A helical surface that mixes greasy methionine and phenylalanine side chains with charged arginines and lysines poses a double problem: a binder must cover nonpolar carbon while accommodating the polar groups beside it. Here that surface belongs to an HPt domain-containing protein from Nitrospirota, and the binder is an antibody Fv. All structures and outcomes come from computation, not from experiment.

Target: MEGGKDDGKIVVTVDSKFKDRMPKFLQSRQKDAKEMEDSVKQGDYPSIKMQGGMIKKSSETFGLEDLKNLGQAIETAANLKDSGKIKELLQQYSDYVSKLEIQC

Starting design: VH: EVQLVESGGGVVQPGGSLRLSCAASGFTLSFYDISWIRQAPGKGLEWVSGIYGIRGKIYYRDSVKGRFTISRDNSRKTLYLQMNSLRAEDTAVYYCARGSPDLSPYGALAYWGQGTTVTVSS VL: DIVMTQTPLSLPVTPGEPASISCRSNQDLLNSYEFTLLEWYLQKPGQSPRLLIYKASERYSGVPDRFSGSGAGTDFTLRISRVEAEDVGVYYCMQSLSALYTFGQGTKVDIK

The two are predicted to dock like this:
């Protein structure tokens, strides 16, 4: 991400029919990385795979392509039980979600 | 192949005890949500208790709290329901059922045993 | 507690005709991922329940396409487009938004 002096926000446009749902959806996504980090510590790869799949599917519905791709990558890494890759992806996910701004 | 087989049902008097078993095969028991669900004669389905996922979080319906204890033995691939202080209203067929995390975060009970019958009568 | 209410409780059907079952919850069943966690089960006479529909509208593997689920929020419908004799049994809706699952009362579908 190139931030420069523009605060580093990632602006994505979403269909206006999702305007009322988007704030709660995005707020919920800010908790995902911590939940999945806790699951990695417990060896709970099925829960991580499930969360990655849900992120992928719901992001696809909203047209959030980057978030969909992150969800897919997490799902794939969890299916392989690749804890190192999962931890890397969770850092990317957390950073992306913190910078994301939606325009409807 | 995923399979669930219940056993341990029988006839007991009110106040008695019974332990139900659910033998699981074809999956790692501790990774999934497993529930006990019962059906009184001529009545609908009623969820009773569940032990969920690798963390083993346990839940009970209010009417059985303090009387029923769910547990699992992962090495024996067996789920248990210890039922104490049994009452006539506990008379039912008891099923164990497994969730489907590939389909839904909870529920999606695609796998059921054939049930075991508990009869509480004087 | 999430209360599930089915109507009708008894549904006599004629083979070949459509049938619908209504399920209502006392609260929205949408989770934080925007999935609606409502399920439909069929219990045929003498059998264990069978999953038909999950997430309000997704058919489980092997369920015939004459079964469909619809609805959002608190109001849901299971529809059978052309009832067959093998469809007799008791249909249950169930919410899985909570870890404490609750079923509707059941709808007995029987041939007239």

Residues are numbered sequentially along each chain, not by an antibody scheme. Each variant is compared with the parent, the best design so far.

## Light-chain E34F

Problem: What happens when phenylalanine replaces this glutamate in CDR-L1?

Solution: The mutation is predicted to strengthen binding and is carried forward. Light-chain Glu34 forms a salt bridge with target Arg21 and rests against Phe62. The new ring gives up the charge pair but lies against target Arg21, Phe25 and Phe62, suggesting that covering this aromatic patch is worth more.

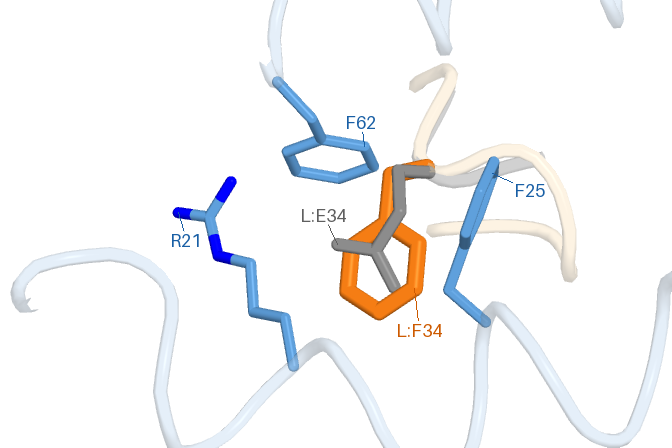
Light-chain E34F, with the old side chain in gray, the new one in orange, and target Arg21, Phe25 and Phe62 in blue. The close-ups each come from a single predicted structure, whose polar contacts are dashed; the description keeps to bonds found in a majority of the models.

## Heavy-chain F31Y

Problem: What does adding a hydroxyl to this CDR-H1 ring do?

Solution: It is predicted to stabilize the complex greatly, and the variant becomes the parent. Heavy-chain Phe31 only grazes target Gly43 in the preceding model, whereas tyrosine sits against Pro46. Elsewhere, light-chain Phe35 gains contact with target Ser58, so the effect may extend beyond the mutated site.

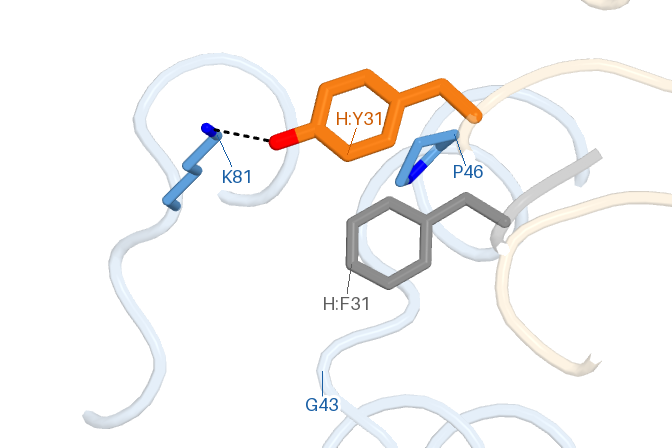
Heavy-chain F31Y with target Gly43, Pro46 and Lys81.

## Light-chain Y33K

Problem: How does lysine fare in place of this CDR-L1 tyrosine?

Solution: It is predicted to weaken binding severely, so the parent stays. Light-chain Tyr33 lies against target Arg29, Met54 and Ile55 and hydrogen-bonds to Asp32 and Gln51. A flexible cation may fit poorly among an arginine and nonpolar residues, but the variant cannot be placed reliably, leaving its contacts unknown.

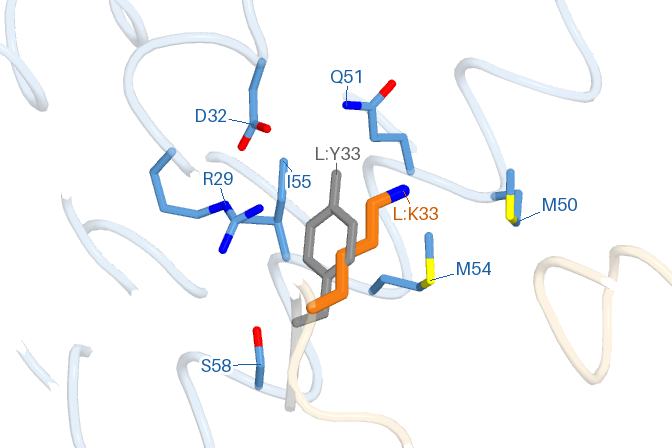
Light-chain Y33K laid onto the parent's pose, with target residues including Arg29, Asp32 and Met54.

## Light-chain F35S

Problem: What follows from exchanging this CDR-L1 phenylalanine for serine?

Solution: The exchange is predicted to destabilize the complex sharply and is dropped. Light-chain Phe35 covers target Met54, Lys57 and Ser58, while small, polar serine makes no lasting contact. The hydrogen bond from light-chain Ser32 to target Arg29 also disappears, suggesting that the ring helps seat the loop.

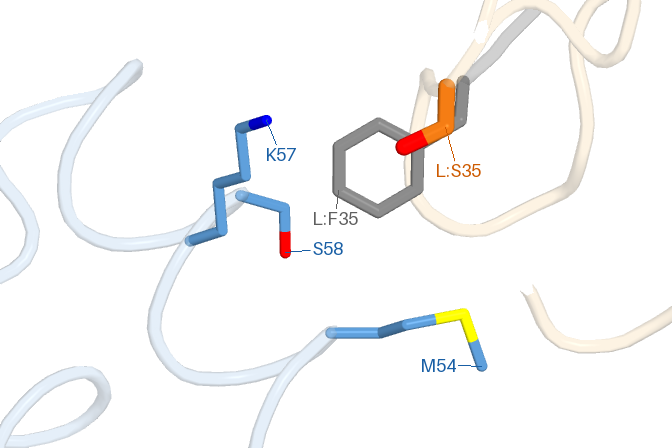
Light-chain F35S beside target Met54, Lys57 and Ser58.

## Light-chain Y33I

Problem: What if light-chain Tyr33 becomes a branched, nonpolar isoleucine?

Solution: Much weaker binding is predicted, and tyrosine remains. No trustworthy pose emerges, so any explanation is tentative. Isoleucine has neither the flat ring that meets target Arg29, Met54 and Ile55 nor a polar group for Asp32 and Gln51.

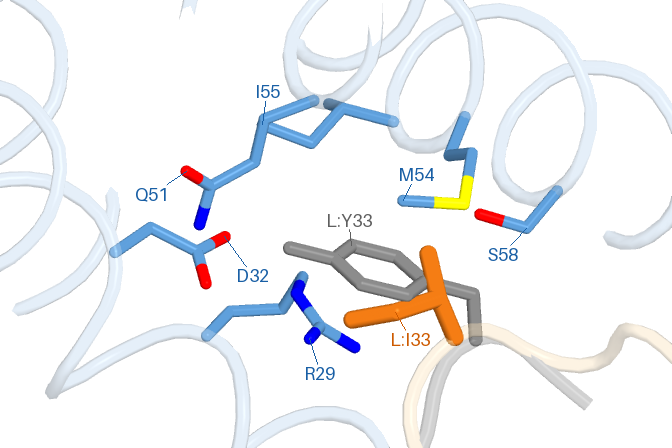
Light-chain Y33I superimposed on the parent's pose, with target residues including Arg29, Gln51 and Ile55.

## Heavy-chain Y31A

Problem: What is the effect of trimming this CDR-H1 tyrosine to alanine?

Solution: Predicted binding is about the same, and the parent is kept. Heavy-chain Tyr31 rests on target Pro46, which alanine merely brushes. The ring's contact therefore seems dispensable, and the contacts do not explain tyrosine's large advantage over phenylalanine.

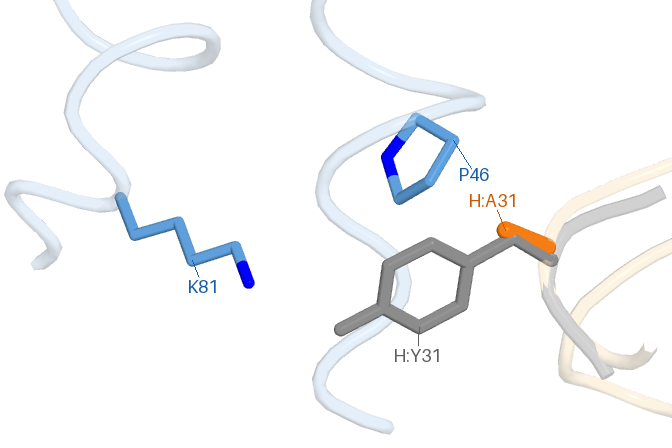
Heavy-chain Y31A near target Pro46 and Lys81.

## Light-chain L30F

Problem: How does the complex respond to phenylalanine replacing this CDR-L1 leucine?

Solution: Its predicted stability hardly changes, so leucine stays. Neither side chain holds a steady contact with the target. Light-chain Phe34 picks up contact with target Lys24, without evident benefit.

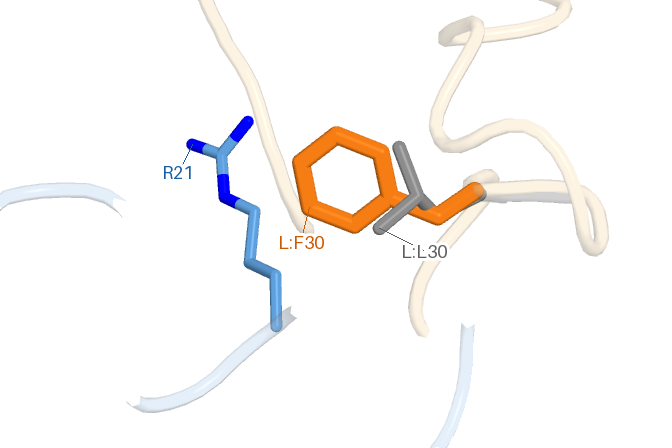
Light-chain L30F with target Arg21.

## Light-chain Y33H

Problem: What happens with histidine in place of light-chain Tyr33?

Solution: The mutation is predicted to stabilize the complex and joins the parent. Histidine keeps the contacts with target Arg29, Met54 and Ile55 and adds Ser58. Hydrogen bonds to target Asp32 and Gln51 give way to bonds with Arg29, Ser58 and the Met54 backbone, while light-chain Phe34 gains target Lys24. The smaller ring, whose nitrogens can donate and accept hydrogen bonds, appears well matched to this partly polar spot.

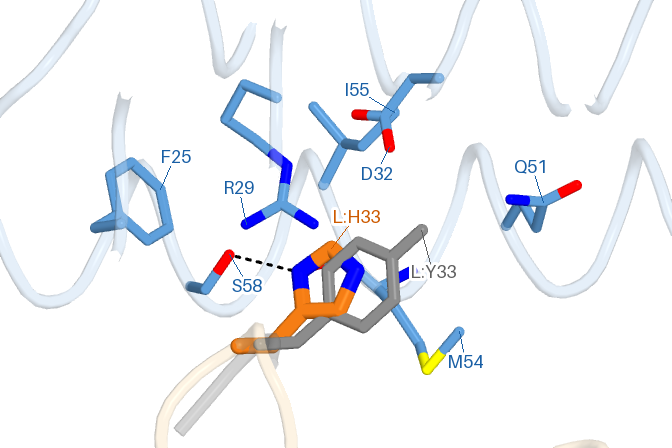
Light-chain Y33H among target residues including Arg29, Met54, Ile55 and Ser58.

## Light-chain F34M

Problem: How does methionine compare with phenylalanine at this CDR-L1 position?

Solution: It is predicted to weaken binding greatly and is not kept. Methionine still reaches target Phe25 and Phe62 but loses Arg21 and Lys24. Light-chain Ser32 also loses a hydrogen bond to target Arg29, and light-chain His33 separates from target Ser58. A broad, rigid ring may brace the loop better than a flexible chain.

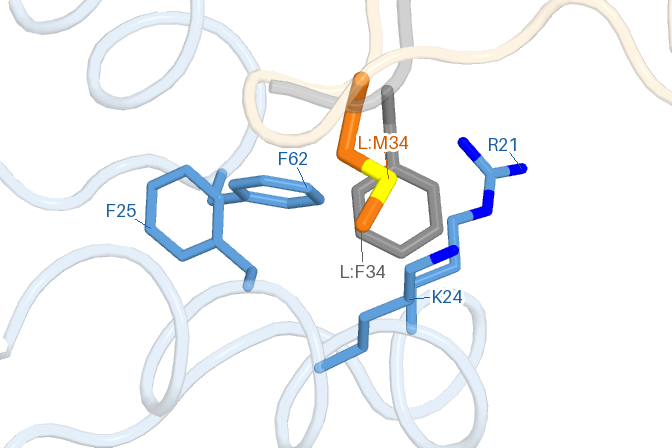
Light-chain F34M with target Arg21, Lys24, Phe25 and Phe62.

## Heavy-chain P105W

Problem: What comes of replacing this CDR-H3 proline with tryptophan?

Solution: The replacement is predicted to destabilize the complex, so proline stays. Heavy-chain Pro105 nestles against target Met50 and Met54, whereas tryptophan, despite its size, finds no consistent contact. Proline's compactness or its restraint of the backbone may be what suits this spot.

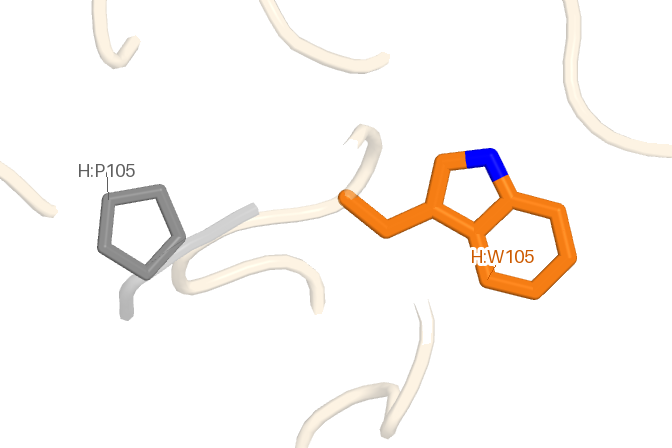
Heavy-chain P105W with the parent laid onto the new pose and no target residue near enough to draw.

## Light-chain H33M

Problem: What does methionine do in place of this CDR-L1 histidine?

Solution: Binding is predicted to weaken markedly, and histidine is retained. Methionine still touches target Arg29, Met54 and Ile55 but makes none of histidine's hydrogen bonds. Its light-chain neighbors suffer too: Ser32 loses a hydrogen bond to target Arg29, Phe34 loses target Lys24, and Phe35 loses target Ser58. Nonpolar contact alone seems insufficient here.

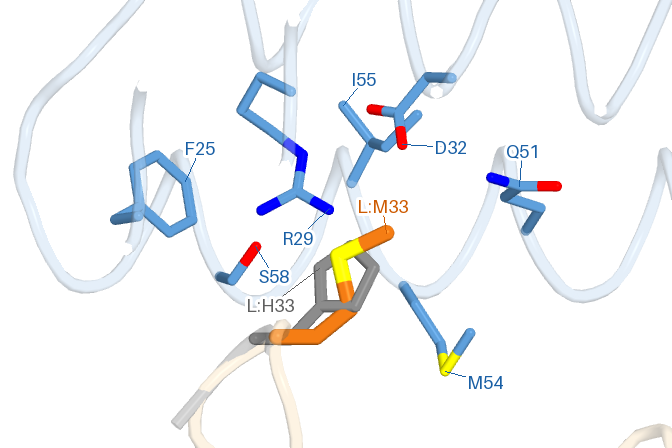
Light-chain H33M among target residues including Arg29, Met54, Ile55 and Ser58.

## Light-chain S32D

Problem: What changes when this CDR-L1 serine becomes a negatively charged aspartate?

Solution: Predicted binding stays roughly level, and the parent stands. Both residues make a backbone hydrogen bond with target Arg29. Aspartate trades serine's other hydrogen bond to that arginine for a salt bridge and also touches target Ser28. The cost of stripping water from the charges may offset these gains.

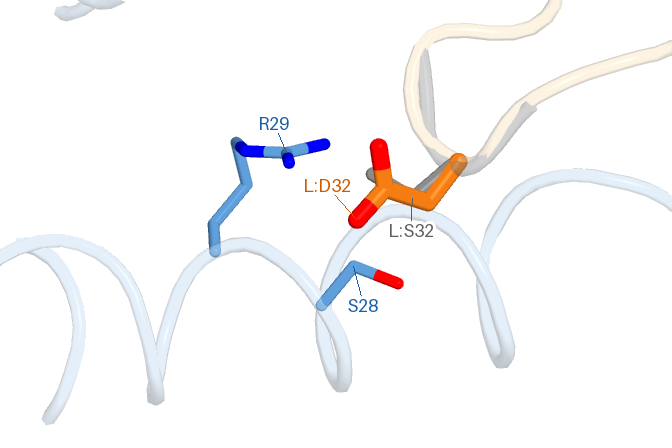
Light-chain S32D beside target Ser28 and Arg29.

## Light-chain F35Y

Problem: What is the result of adding a hydroxyl to light-chain Phe35?

Solution: The addition is predicted to destabilize the complex strongly and is discarded. Tyrosine keeps target Met54 and Lys57, but neither it nor light-chain His33 now sits snugly against target Ser58. The hydroxyl may demand room or a polar partner that the site lacks.

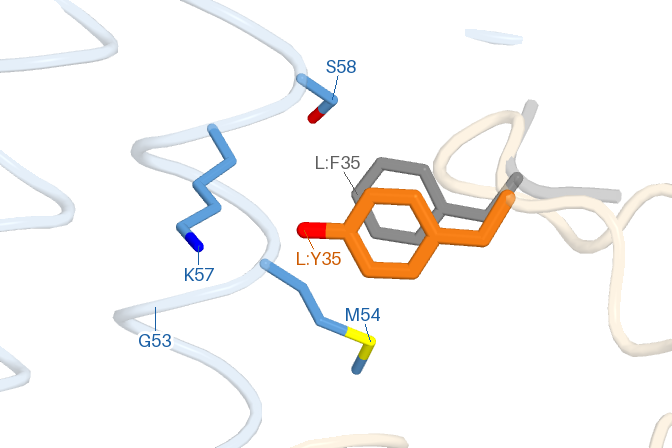
Light-chain F35Y with target Gly53, Met54, Lys57 and Ser58.

## Heavy-chain P101Y

Problem: How does tyrosine fare in place of this CDR-H3 proline?

Solution: The complex is predicted to be about as stable, so the parent is unchanged. Heavy-chain Pro101 only skims target Met50, while tyrosine lies against both Pro46 and Met50. The contacts do not explain why the added coverage brings no gain.

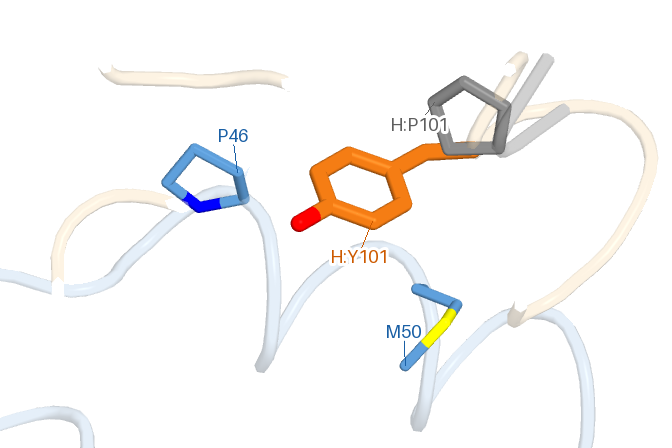
Heavy-chain P101Y near target Pro46 and Met50.

## Light-chain F35L

Problem: What happens when leucine takes the place of light-chain Phe35?

Solution: Leucine is predicted to weaken binding substantially, and phenylalanine stays. The smaller side chain holds target Met54 but loses Lys57 and Ser58. Light-chain His33 also lets go of target Ser58, and light-chain Ser32 loses a hydrogen bond to target Arg29. Together with the serine and tyrosine variants, this suggests a need for a flat, wholly nonpolar ring.

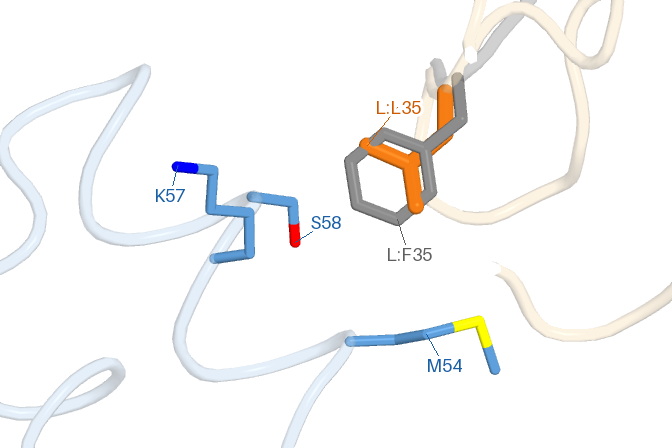
Light-chain F35L beside target Met54, Lys57 and Ser58.

## The resulting design

The best design carries light-chain E34F+Y33H and heavy-chain F31Y. It is predicted to bind far more strongly than the starting design, and its interface is modelled with confidence.

Final design: VH: EVQLVESGGGVVQPGGSLRLSCAASGFTLSYYDISWIRQAPGKGLEWVSGIYGIRGKIYYRDSVKGRFTISRDNSRKTLYLQMNSLRAEDTAVYYCARGSPDLSPYGALAYWGQGTTVTVSS VL: DIVMTQTPLSLPVTPGEPASISCRSNQDLLNSHFFTLLEWYLQKPGQSPRLLIYKASERYSGVPDRFSGSGAGTDFTLRISRVEAEDVGVYYCMQSLSALYTFGQGTKVDIK

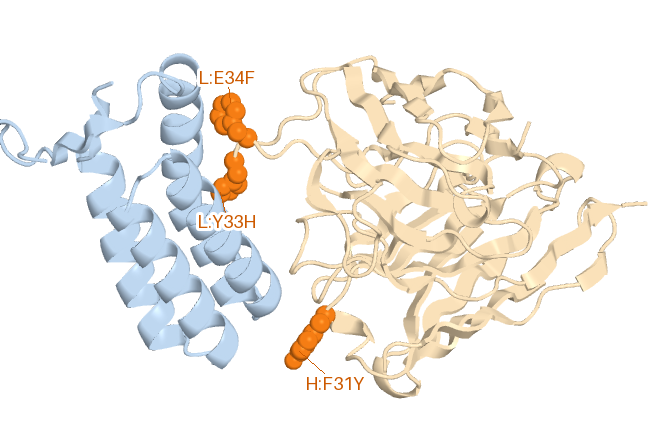
The final complex, with the target in pale blue, the binder in pale orange and the mutated side chains as orange spheres.

The predictions favor an interface centered on adjacent rings in CDR-L1. Light-chain position 33 does best with histidine, which hydrogen-bonds to target Arg29, Ser58 and the Met54 backbone. Light-chain positions 34 and 35 favor phenylalanine, the first covering target Arg21, Lys24, Phe25 and Phe62, the second Met54, Lys57 and Ser58. At light-chain position 32, either serine or aspartate can engage target Arg29.

Heavy-chain position 105 favors compact proline over bulky tryptophan against target Met50 and Met54. Heavy-chain Tyr31 meets target Pro46 and, in the final model, hydrogen-bonds to Lys81, although alanine does about as well in an earlier parent. Heavy-chain Ile54 touches target Pro46 and heavy-chain Arg55 forms a salt bridge with target Asp44, but neither is tested by mutation.

Above all, the predictions argue against replacing the rings at light-chain positions 33 to 35 with nonaromatic side chains, or adding a hydroxyl at position 35.